A nanobody against an HTH domain-containing protein from Eubacteriales

Our starting design is a 122-residue nanobody: EVQLVESGGGLVQPGGSLTLSCAASGSISSFNIVAWYRQAPGKKRELVAGIFSDGGTNYMDSVKGRFTISRDNAKNSVYLQMNSLRAEDTAVYYCAAFKFRDGSGGSAPVYWGQGTLVTVSS

It sits against the N-terminal region of its target, a helix-turn-helix (HTH) domain-containing protein from Eubacteriales: MEIFTSALYNALGVGHKNAQTRRELCKRLGCSDRMLRKGIEILRLDYAILSRDDGKGYYLPETTDAGRADAKRWSKRQDRRVQAIRAAQAGALKFATGWKEPKGIYGQISMFRDGGQRDGEGTEGKRKARRA

Predicted complex (target, then binder):
Amino acid sequence: MEIFTSALYNALGVGHKNAQTRRELCKRLGCSDRMLRKGIEILRLDYAILSRDDGKGYYLPETTDAGRADAKRWSKRQDRRVQAIRAAQAGALKFATGWKEPKGIYGQISMFRDGGQRDGEGTEGKRKARRA
Amino acid sequence: EVQLVESGGGLVQPGGSLTLSCAASGSISSFNIVAWYRQAPGKKRELVAGIFSDGGTNYMDSVKGRFTISRDNAKNSVYLQMNSLRAEDTAVYYCAAFKFRDGSGGSAPVYWGQGTLVTVSS
């Protein structure tokens, strides 16, 4: 692995405009996509390896104030993705603790089915929650 | 421009041995890493062994204890000694040479040889 990660690190370009896609790097290094991604994961333990916002490749930040700012922006993007993942799991975590889900408009869907109403009235909590 | 030429491939029985050679048209010592890859029919190319310019070596798990990579800067060559060969070692073997980045901002160059066939068959 050390040989591969050393070759990978040196094959990466410096700066955003020298980014290379996974496909390009795999071709140059003679490796599978899985091996490349594993190599990036290992290197990221100790080195800044950034990716473009458009998903079009990996690069090393410049050793300048601009490169440090670029690394900070990349890190903040990762923080936002982590927060989004945590937010997405909130409903499942609440359900696991026995929290009762709100009776919003989703609880009223049955009132529009085939004309046979079983549930009756819509739920009041839906509009209160939106106003809050 | 650097050219890498592999040699030493051939047909060998299981349990046998072969030595592969990688000769460079330029100075092999100018490369920070020289490595052997292999590609079996229908498979992806995979890293087998590598050697740093300082002599440090690394091997894939399936070849540890059977294969030895070595460097001879005076002969401008890198060798792969393959012992206890198995049918699954059948592949085209490639030499690759890598440099470390020189600070120019671009990626370091990578060079590939044309390959030498190793067939392990009873």
């Amino acid at each position: 692995m050390e040989i591969f990660t050393s070759a990978l690190y040196n094959a990466l370009g410096v700066g955003h405009k020298n980014a290379q896609t996974r496909r390009e790097l795999c071709k140059r290094l003679g490796c599978s996509d899985r091996m490349l991604r594993k190599g990036i994961e290992i290197l990221r333990l100790d080195y800044a390896i950034l990716s473009r916002d458009d998903g079009k490749g990996y690069y090393l930040p410049e050793t300048t104030d601009a490169g440090r700012a670029d690394a900070k922006r990349w890190s903040k993007r990762q923080d936002r993705r982590v927060q989004a993942i945590r937010a997405a799991q909130a409903g499942a975590l609440k359900f696991a603790t026995g929290w009762k889900e709100p009776k919003g408009i989703y609880g009223q869907i049955s009132m529009f089915r085939d004309g046979g109403q079983r549930d009756g009235e819509g739920t009041e909590g839906k509009r209160k929650a939106r106003r809050a | 421009e650097v050219q890498l030429v592999e040699s030493g491939g051939g047909l060998v029985q299981p349990g046998g041995s072969l030595t592969l050679s990688c000769a460079a048209s330029g100075s092999i010592s100018s490369f920070n890493i020289v490595a052997w890859y292999r590609q079996a029919p229908g498979k992806k190319r995979e890293l087998v062994a590598g050697i740093f310019s300082d002599g440090g070596t690394n091997y894939m798990d399936s070849v540890k204890g059977r294969f030895t990579i070595s460097r001879d800067n005076a002969k401008n060559s890198v060798y792969l000694q393959m012992n206890s060969l198995r049918a699954e070692d059948t592949a085209v073997y490639y030499c690759a040479a890598f440099k470390f980045r020189d600070g120019s901002g671009g990626s370091a160059p990578v060079y590939w040889g044309q390959g030498t066939l190793v067939t392990v068959s009873s």

Numbering runs sequentially along each chain, not by an antibody scheme. Every structure and binding effect here is computed, and none is measured.

The binder's Ile33 (CDR1), Leu47 (framework), Phe52 and Asn58 (CDR2) and Phe98 (CDR3) gather around the target's first helix, chiefly at Ile3, Ser6 and Ala7. More of CDR3 runs along the target from Tyr9 to Val14 and reaches Asn18 and Arg28. The binder's framework residues Tyr37 and Trp112 meet the target between Arg28 and Gly30. Each mutant is compared with its parent, the best design up to that point.

1. Does Ser107→Tyr raise predicted binding? Result: It doesn't; it lowers it. In the parent, Ser107 of CDR3 rests against the target's Ala11 and hydrogen-bonds to its Arg28. The mutant cannot be placed reliably, so its contacts are unknown, but a large aromatic ring may be too much for this spot. Serine stays.

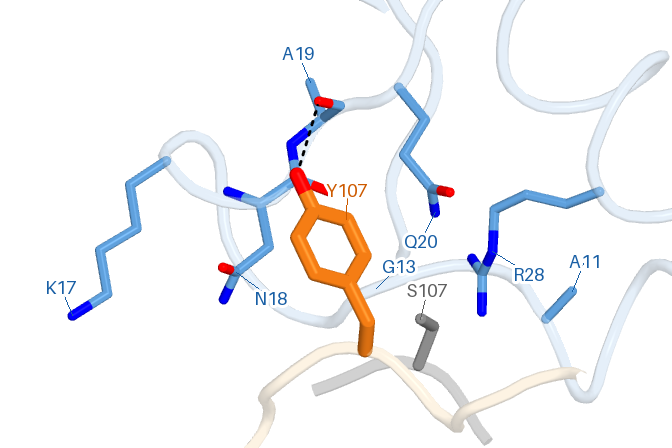
Ser107→Tyr, with the old side chain in gray, the new one in orange and target residues, including Ala11, Gln20 and Arg28, in blue. Each close-up shows one of several predicted models, with close polar atoms joined by dashes; only those that persist from model to model count as bonds in the text.

2. What is your verdict on Ala108→His: tighter, looser or the same binding? Result: Looser, by prediction. Ala108 of CDR3 lies against the target's Asn10, and its backbone hydrogen-bonds to both Asn10 and Arg28. Histidine gives no dependable pose; it may keep the loop from approaching closely enough for those bonds. We keep alanine.

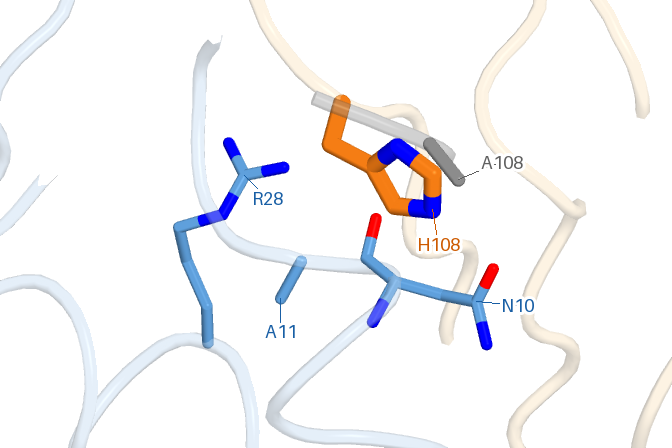
Ala108→His beside the target's Asn10, Ala11 and Arg28.

3. Is predicted binding enhanced by Arg101→Ala? Result: No, it is greatly diminished. This CDR3 arginine hydrogen-bonds to the target's backbone at Tyr9, Asn10 and Leu12, where a helix ends and exposed carbonyl oxygens suit a positive donor. The mutant's pose is uncertain, but a methyl group cannot make those bonds, which probably explains the loss. Arginine stays.

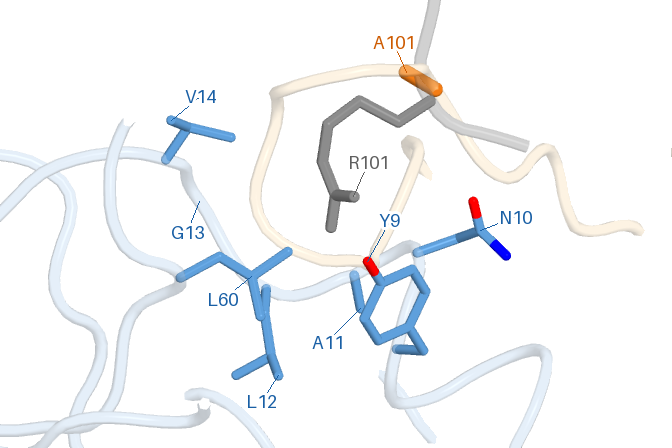
Arg101→Ala, laid onto the parent's pose, near the target's Tyr9, Asn10, Leu12 and Val14.

4. Does Phe52→Trp weaken or strengthen the modelled association? Result: It weakens it. Phe52 of CDR2 covers Glu2, Ile3 and Ser6 on the target's first helix. Tryptophan is also aromatic, but its double ring may fit this surface less well, although there is no trustworthy structure to check. The parent stands.

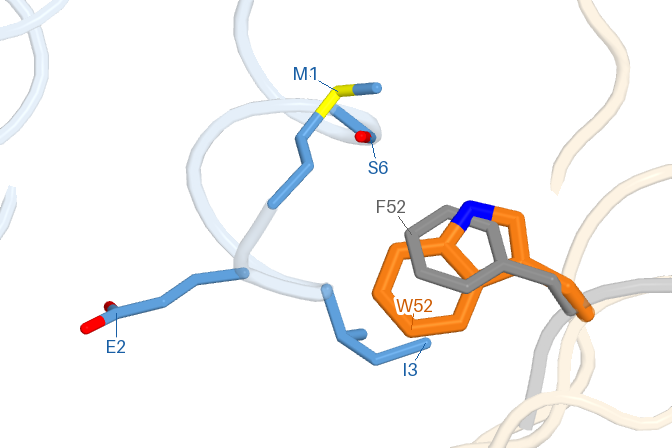
Phe52→Trp with the target's Met1, Glu2, Ile3 and Ser6.

5. Would you say Ala108→Leu raises predicted binding? Result: It doesn't; it lowers it sharply. Alanine sits where the binder's backbone bonds to the target's Asn10 and Arg28. Leucine leaves the pose unresolved, and crowding is again a reasonable guess, this time from a purely nonpolar side chain. The substitution is dropped.

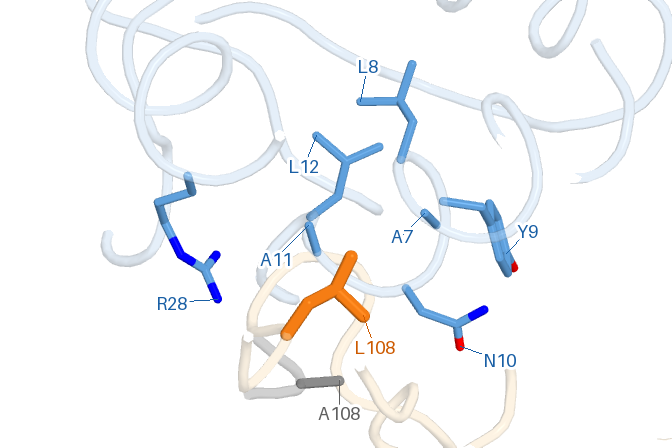
Ala108→Leu, overlaid on the parent's pose, among target residues including Asn10, Ala11 and Arg28.

6. Is binding tighter, looser or the same with Gly50→Phe? Result: It is predicted to be much looser. Gly50 of CDR2 only grazes the target's Ile3, but little contact need not mean spare room. The mutant has no reliable pose; its ring plausibly takes space that the target's helix needs. Glycine stays.

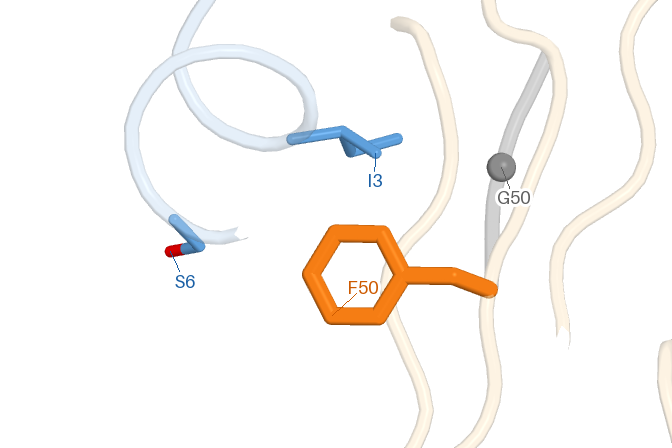
Gly50→Phe next to the target's Ile3 and Ser6.

7. Is binding to the target enhanced by Asn58→Glu? Result: Yes, predicted binding is enhanced. Asn58 of CDR2 hydrogen-bonds to the backbone of the target's Met1 and touches Ile3. Glutamate bonds to the backbone of Met1, Glu2 and Ile3 and lies against each. The start of a helix exposes amide NH groups and a partial positive charge, so the carboxylate probably caps it. Binder Tyr37 and Leu47 lose contact with target Gly30 and Phe4, respectively, yet this mutant becomes the parent.

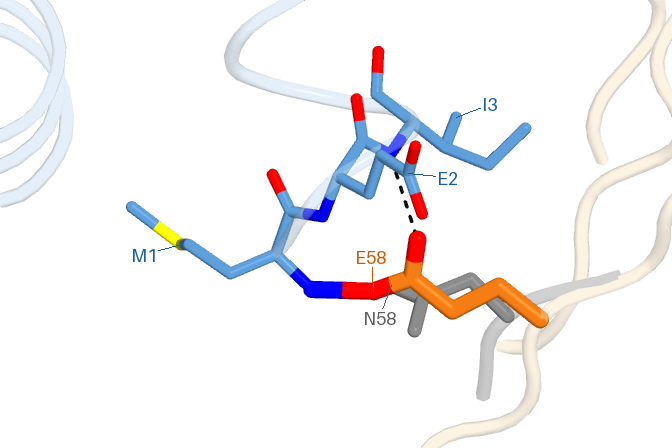
Asn58→Glu with the target's Met1, Glu2 and Ile3.

8. Does Gly50→Asn weaken or strengthen the predicted association? Result: It weakens it greatly. Asparagine is polar and smaller than phenylalanine, yet it too yields no credible pose. This suggests that even a modest side chain is unwelcome where glycine brushes the target's Ile3. We keep the parent.

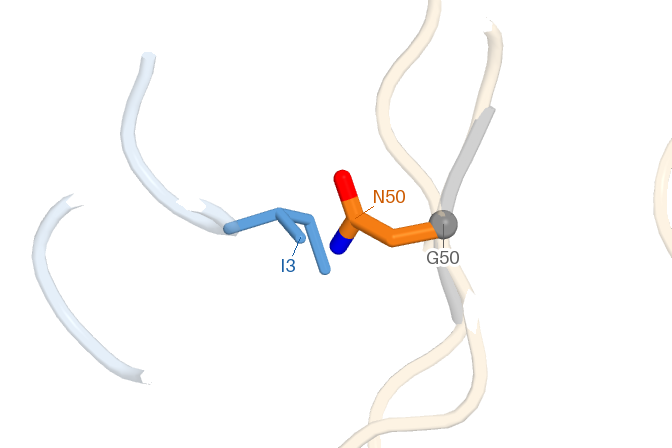
Gly50→Asn, laid onto the parent's pose, beside the target's Ile3.

9. Does Phe98→Ile raise computed binding? Result: It doesn't; it lowers it. Phe98 of CDR3 bridges the target's Ala7 and Leu29, whereas isoleucine reaches only Ala7. Elsewhere, binder Ser107 gains a hydrogen bond to the backbone of target Ala11, and binder Lys44 leaves target Ser32. The ring's longer hydrophobic reach seems to matter, and phenylalanine stays.

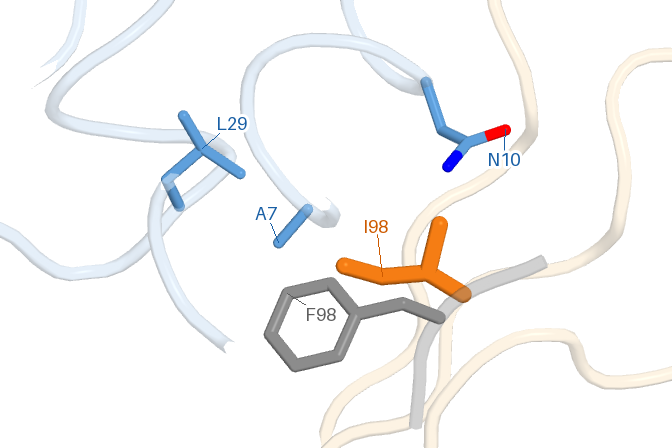
Phe98→Ile with the target's Ala7, Asn10 and Leu29.

10. What is the verdict on Ile33→Lys: tighter, looser or the same? Result: Far looser, as modelled. Ile33 of CDR1 nestles against the target's Ile3, Ser6 and Ala7. Lysine's placement is uncertain, but burying a charge on this largely nonpolar helix face would be costly. Isoleucine is retained.

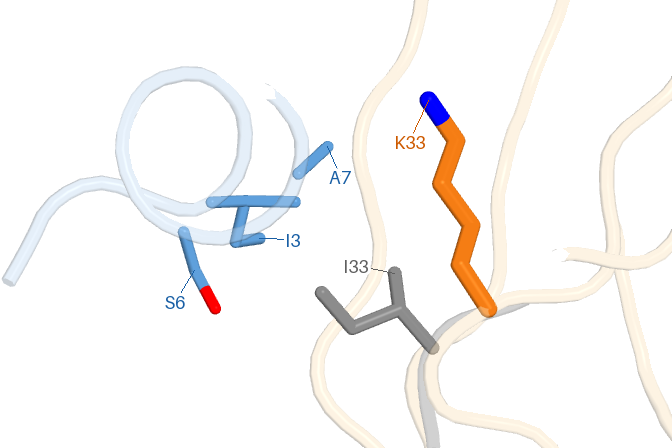
Ile33→Lys beside the target's Ile3, Ser6 and Ala7.

11. Is predicted binding enhanced by Gly50→Tyr? Result: No, it is severely diminished. Glycine's glancing contact with the target's Ile3 gives way to a complex that cannot be modelled with confidence. Nonpolar, polar and now polar aromatic side chains all fare badly, which points to a lack of space. Glycine remains.

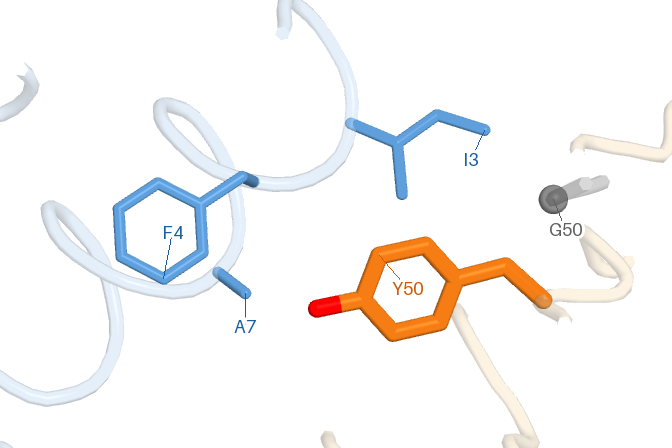
Gly50→Tyr near the target's Ile3, Phe4 and Ala7.

12. Does Phe52→Arg weaken or strengthen the association? Result: It is predicted to weaken it. You might expect a salt bridge to the target's Glu2, but arginine loses phenylalanine's contacts with Glu2 and Ser6 and keeps only Ile3. Binder Leu47 also loses Ile3, while binder Tyr37 regains target Gly30. A flexible, charged chain apparently covers the helix less well than a flat ring. The parent stands.

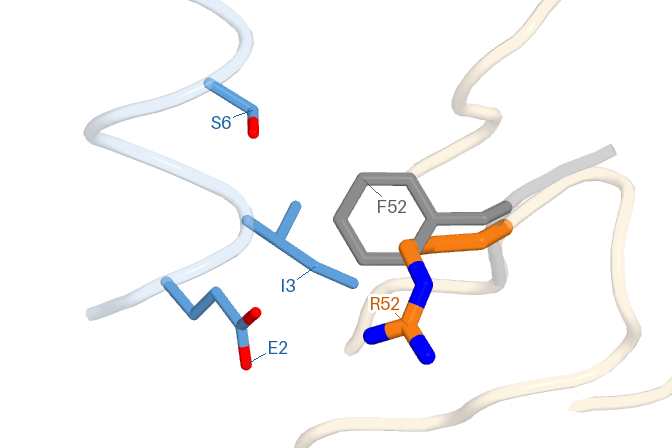
Phe52→Arg with the target's Glu2, Ile3 and Ser6.

13. Can you say whether Phe52→Ile raises predicted binding? Result: It doesn't; it lowers it steeply. No dependable pose shows what becomes of the contacts with the target's Glu2, Ile3 and Ser6. Alongside tryptophan and arginine, this suggests that the phenyl ring's particular shape matters, beyond being hydrophobic or large. Phenylalanine stays.

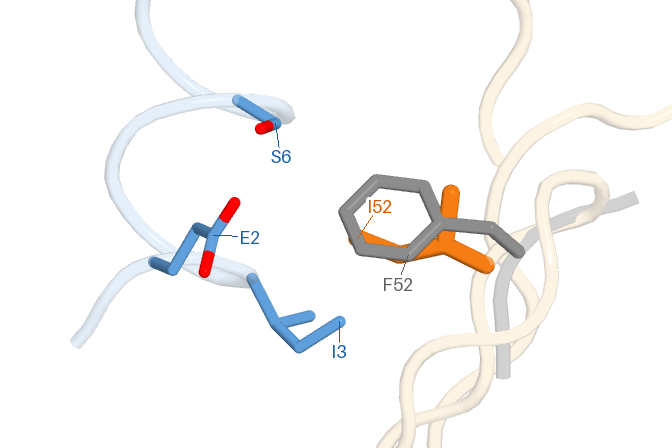
Phe52→Ile beside the target's Glu2, Ile3 and Ser6.

14. Does Gly105→Ile give tighter, looser or the same binding? Result: About the same, by prediction. Gly105 of CDR3 shares a backbone-to-backbone hydrogen bond with the target's Val14. Isoleucine keeps it and also leans on Val14, while binder Lys44 loses target Ser32. The useful interaction seems to be the backbone's, which either residue supplies. The substitution is not carried forward.

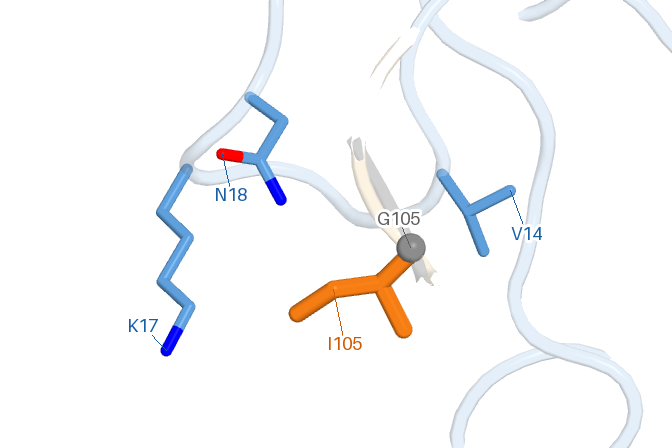
Gly105→Ile with the target's Val14, Lys17 and Asn18.

15. Is modelled binding enhanced by Gly106→Leu? Result: Yes, it is enhanced. Gly106 of CDR3 hardly meets the target's Leu12, and leucine only skims its Gly13 and Asn18, so the contacts do not explain the gain. Replacing glycine may make the loop less floppy. This mutant becomes the parent.

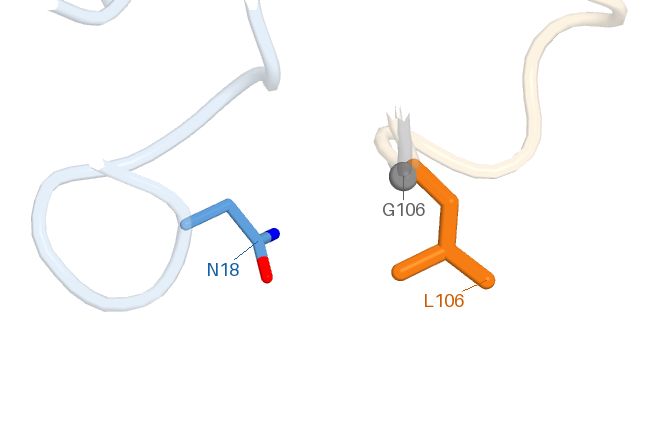
Gly106→Leu near the target's Asn18.

16. Does Ser107→Pro weaken or strengthen the predicted association? Result: It strengthens it. Serine's contact with the target's Ala11 and hydrogen bond to Arg28 give way to proline's packing against Leu12, Gly13 and Gln20. Binder Arg101 also stops resting on target Asn10. Unlike tyrosine, proline is compact and restricts the backbone, so it may both fit the target's loop and steady CDR3. It joins Glu58 and Leu106 in the new parent.

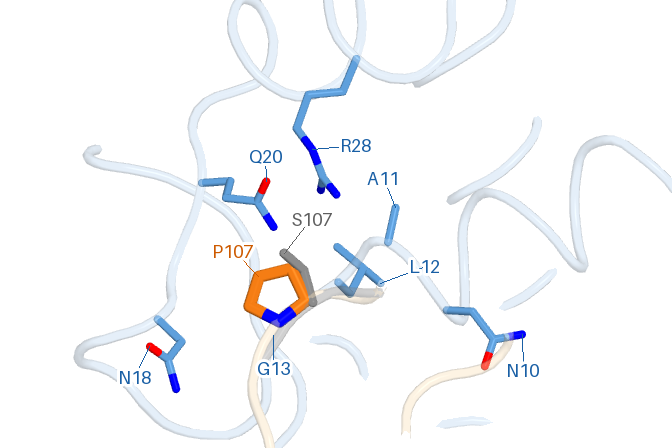
Ser107→Pro among target residues including Ala11, Leu12, Gly13, Gln20 and Arg28.

17. Does Ala108→Ser raise predicted binding? Result: It doesn't; it lowers it. Serine keeps alanine's contacts with the target's Asn10 and Arg28 and adds a hydrogen bond to the Asn10 backbone. Binder Tyr37 gains a bond to the backbone of target Leu29, and binder Arg101 settles against Asn10 again. These gains leave the decline unexplained; perhaps taking a hydroxyl out of water into a snug site costs more than it returns. Alanine stays.

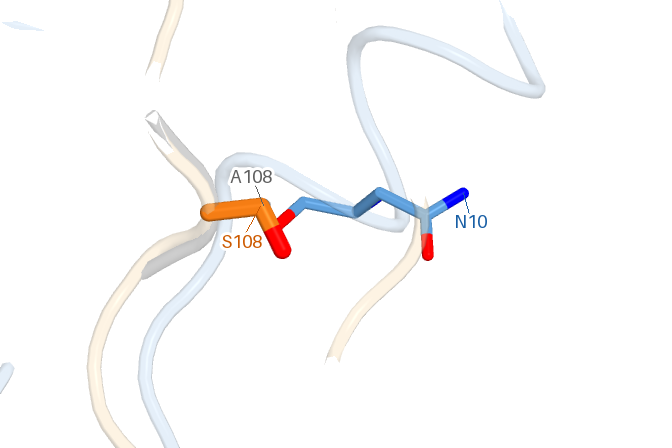
Ala108→Ser beside the target's Asn10.

18. What is your verdict on Leu106→Ser: tighter, looser or the same? Result: Computed binding is about the same. Like leucine, serine merely brushes the target's Gly13 and Asn18. Binder Asn32 gains a hydrogen bond to target Ser6, binder Pro107 reaches Asn18, and binder Phe100 loses target Asn10. The tie suggests that the earlier gain at 106 owes more to removing glycine than to leucine's hydrophobicity. Leucine is retained.

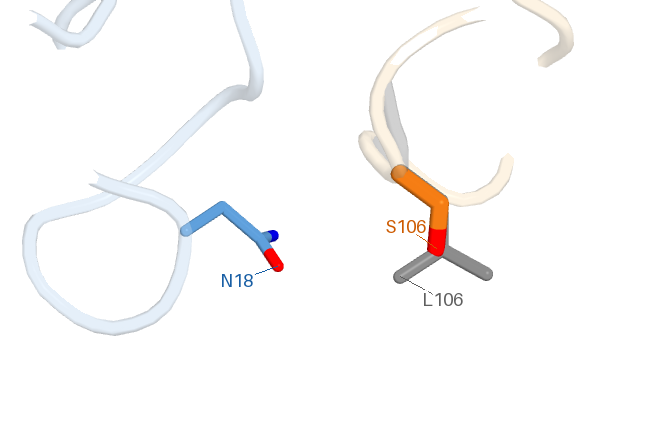
Leu106→Ser near the target's Asn18.

The best design overall is mutant 16, carrying Asn58→Glu + Gly106→Leu + Ser107→Pro. It is predicted to bind far better than the starting design, and its interface is modelled with moderate confidence.

Its sequence is: EVQLVESGGGLVQPGGSLTLSCAASGSISSFNIVAWYRQAPGKKRELVAGIFSDGGTEYMDSVKGRFTISRDNAKNSVYLQMNSLRAEDTAVYYCAAFKFRDGSGLPAPVYWGQGTLVTVSS

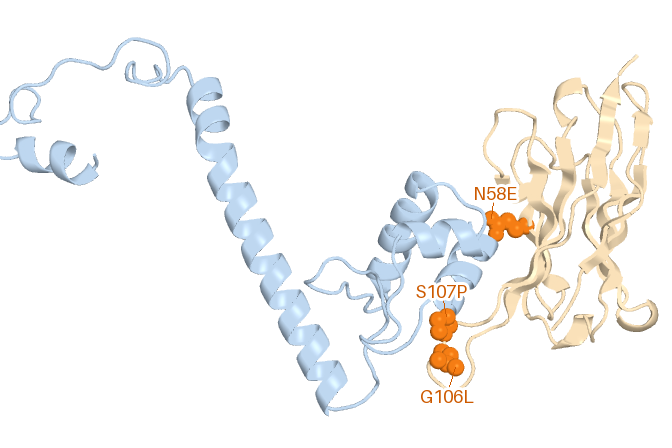
The whole final complex, with the target in pale blue, the binder in pale orange and the side chains that differ from the start as orange spheres.

So what does this target want from a binder? Around its first helix, the predictions favor well-fitted hydrophobic side chains: the binder's Ile33 on the helix face, Phe52 near its start, and Phe98 spanning to the target's Leu29. They also favor charges matched to the exposed backbone at either end, with binder Glu58 at the N-terminus and Arg101 where helix gives way to loop.

Further along CDR3, they favor proline at 107, alanine at 108, and leucine or serine over glycine at 106. Position 105 bonds through its backbone and accepts glycine or isoleucine. The binder's Leu47, Phe100, Val110 and Trp112 complete the interface, though no mutant tests them.

The predictions argue against adding a side chain at 50, putting lysine at 33, exchanging the phenyl rings at 52 and 98, truncating Arg101, placing a large ring at 107, or going beyond alanine's size at 108, even for an extra hydrogen bond.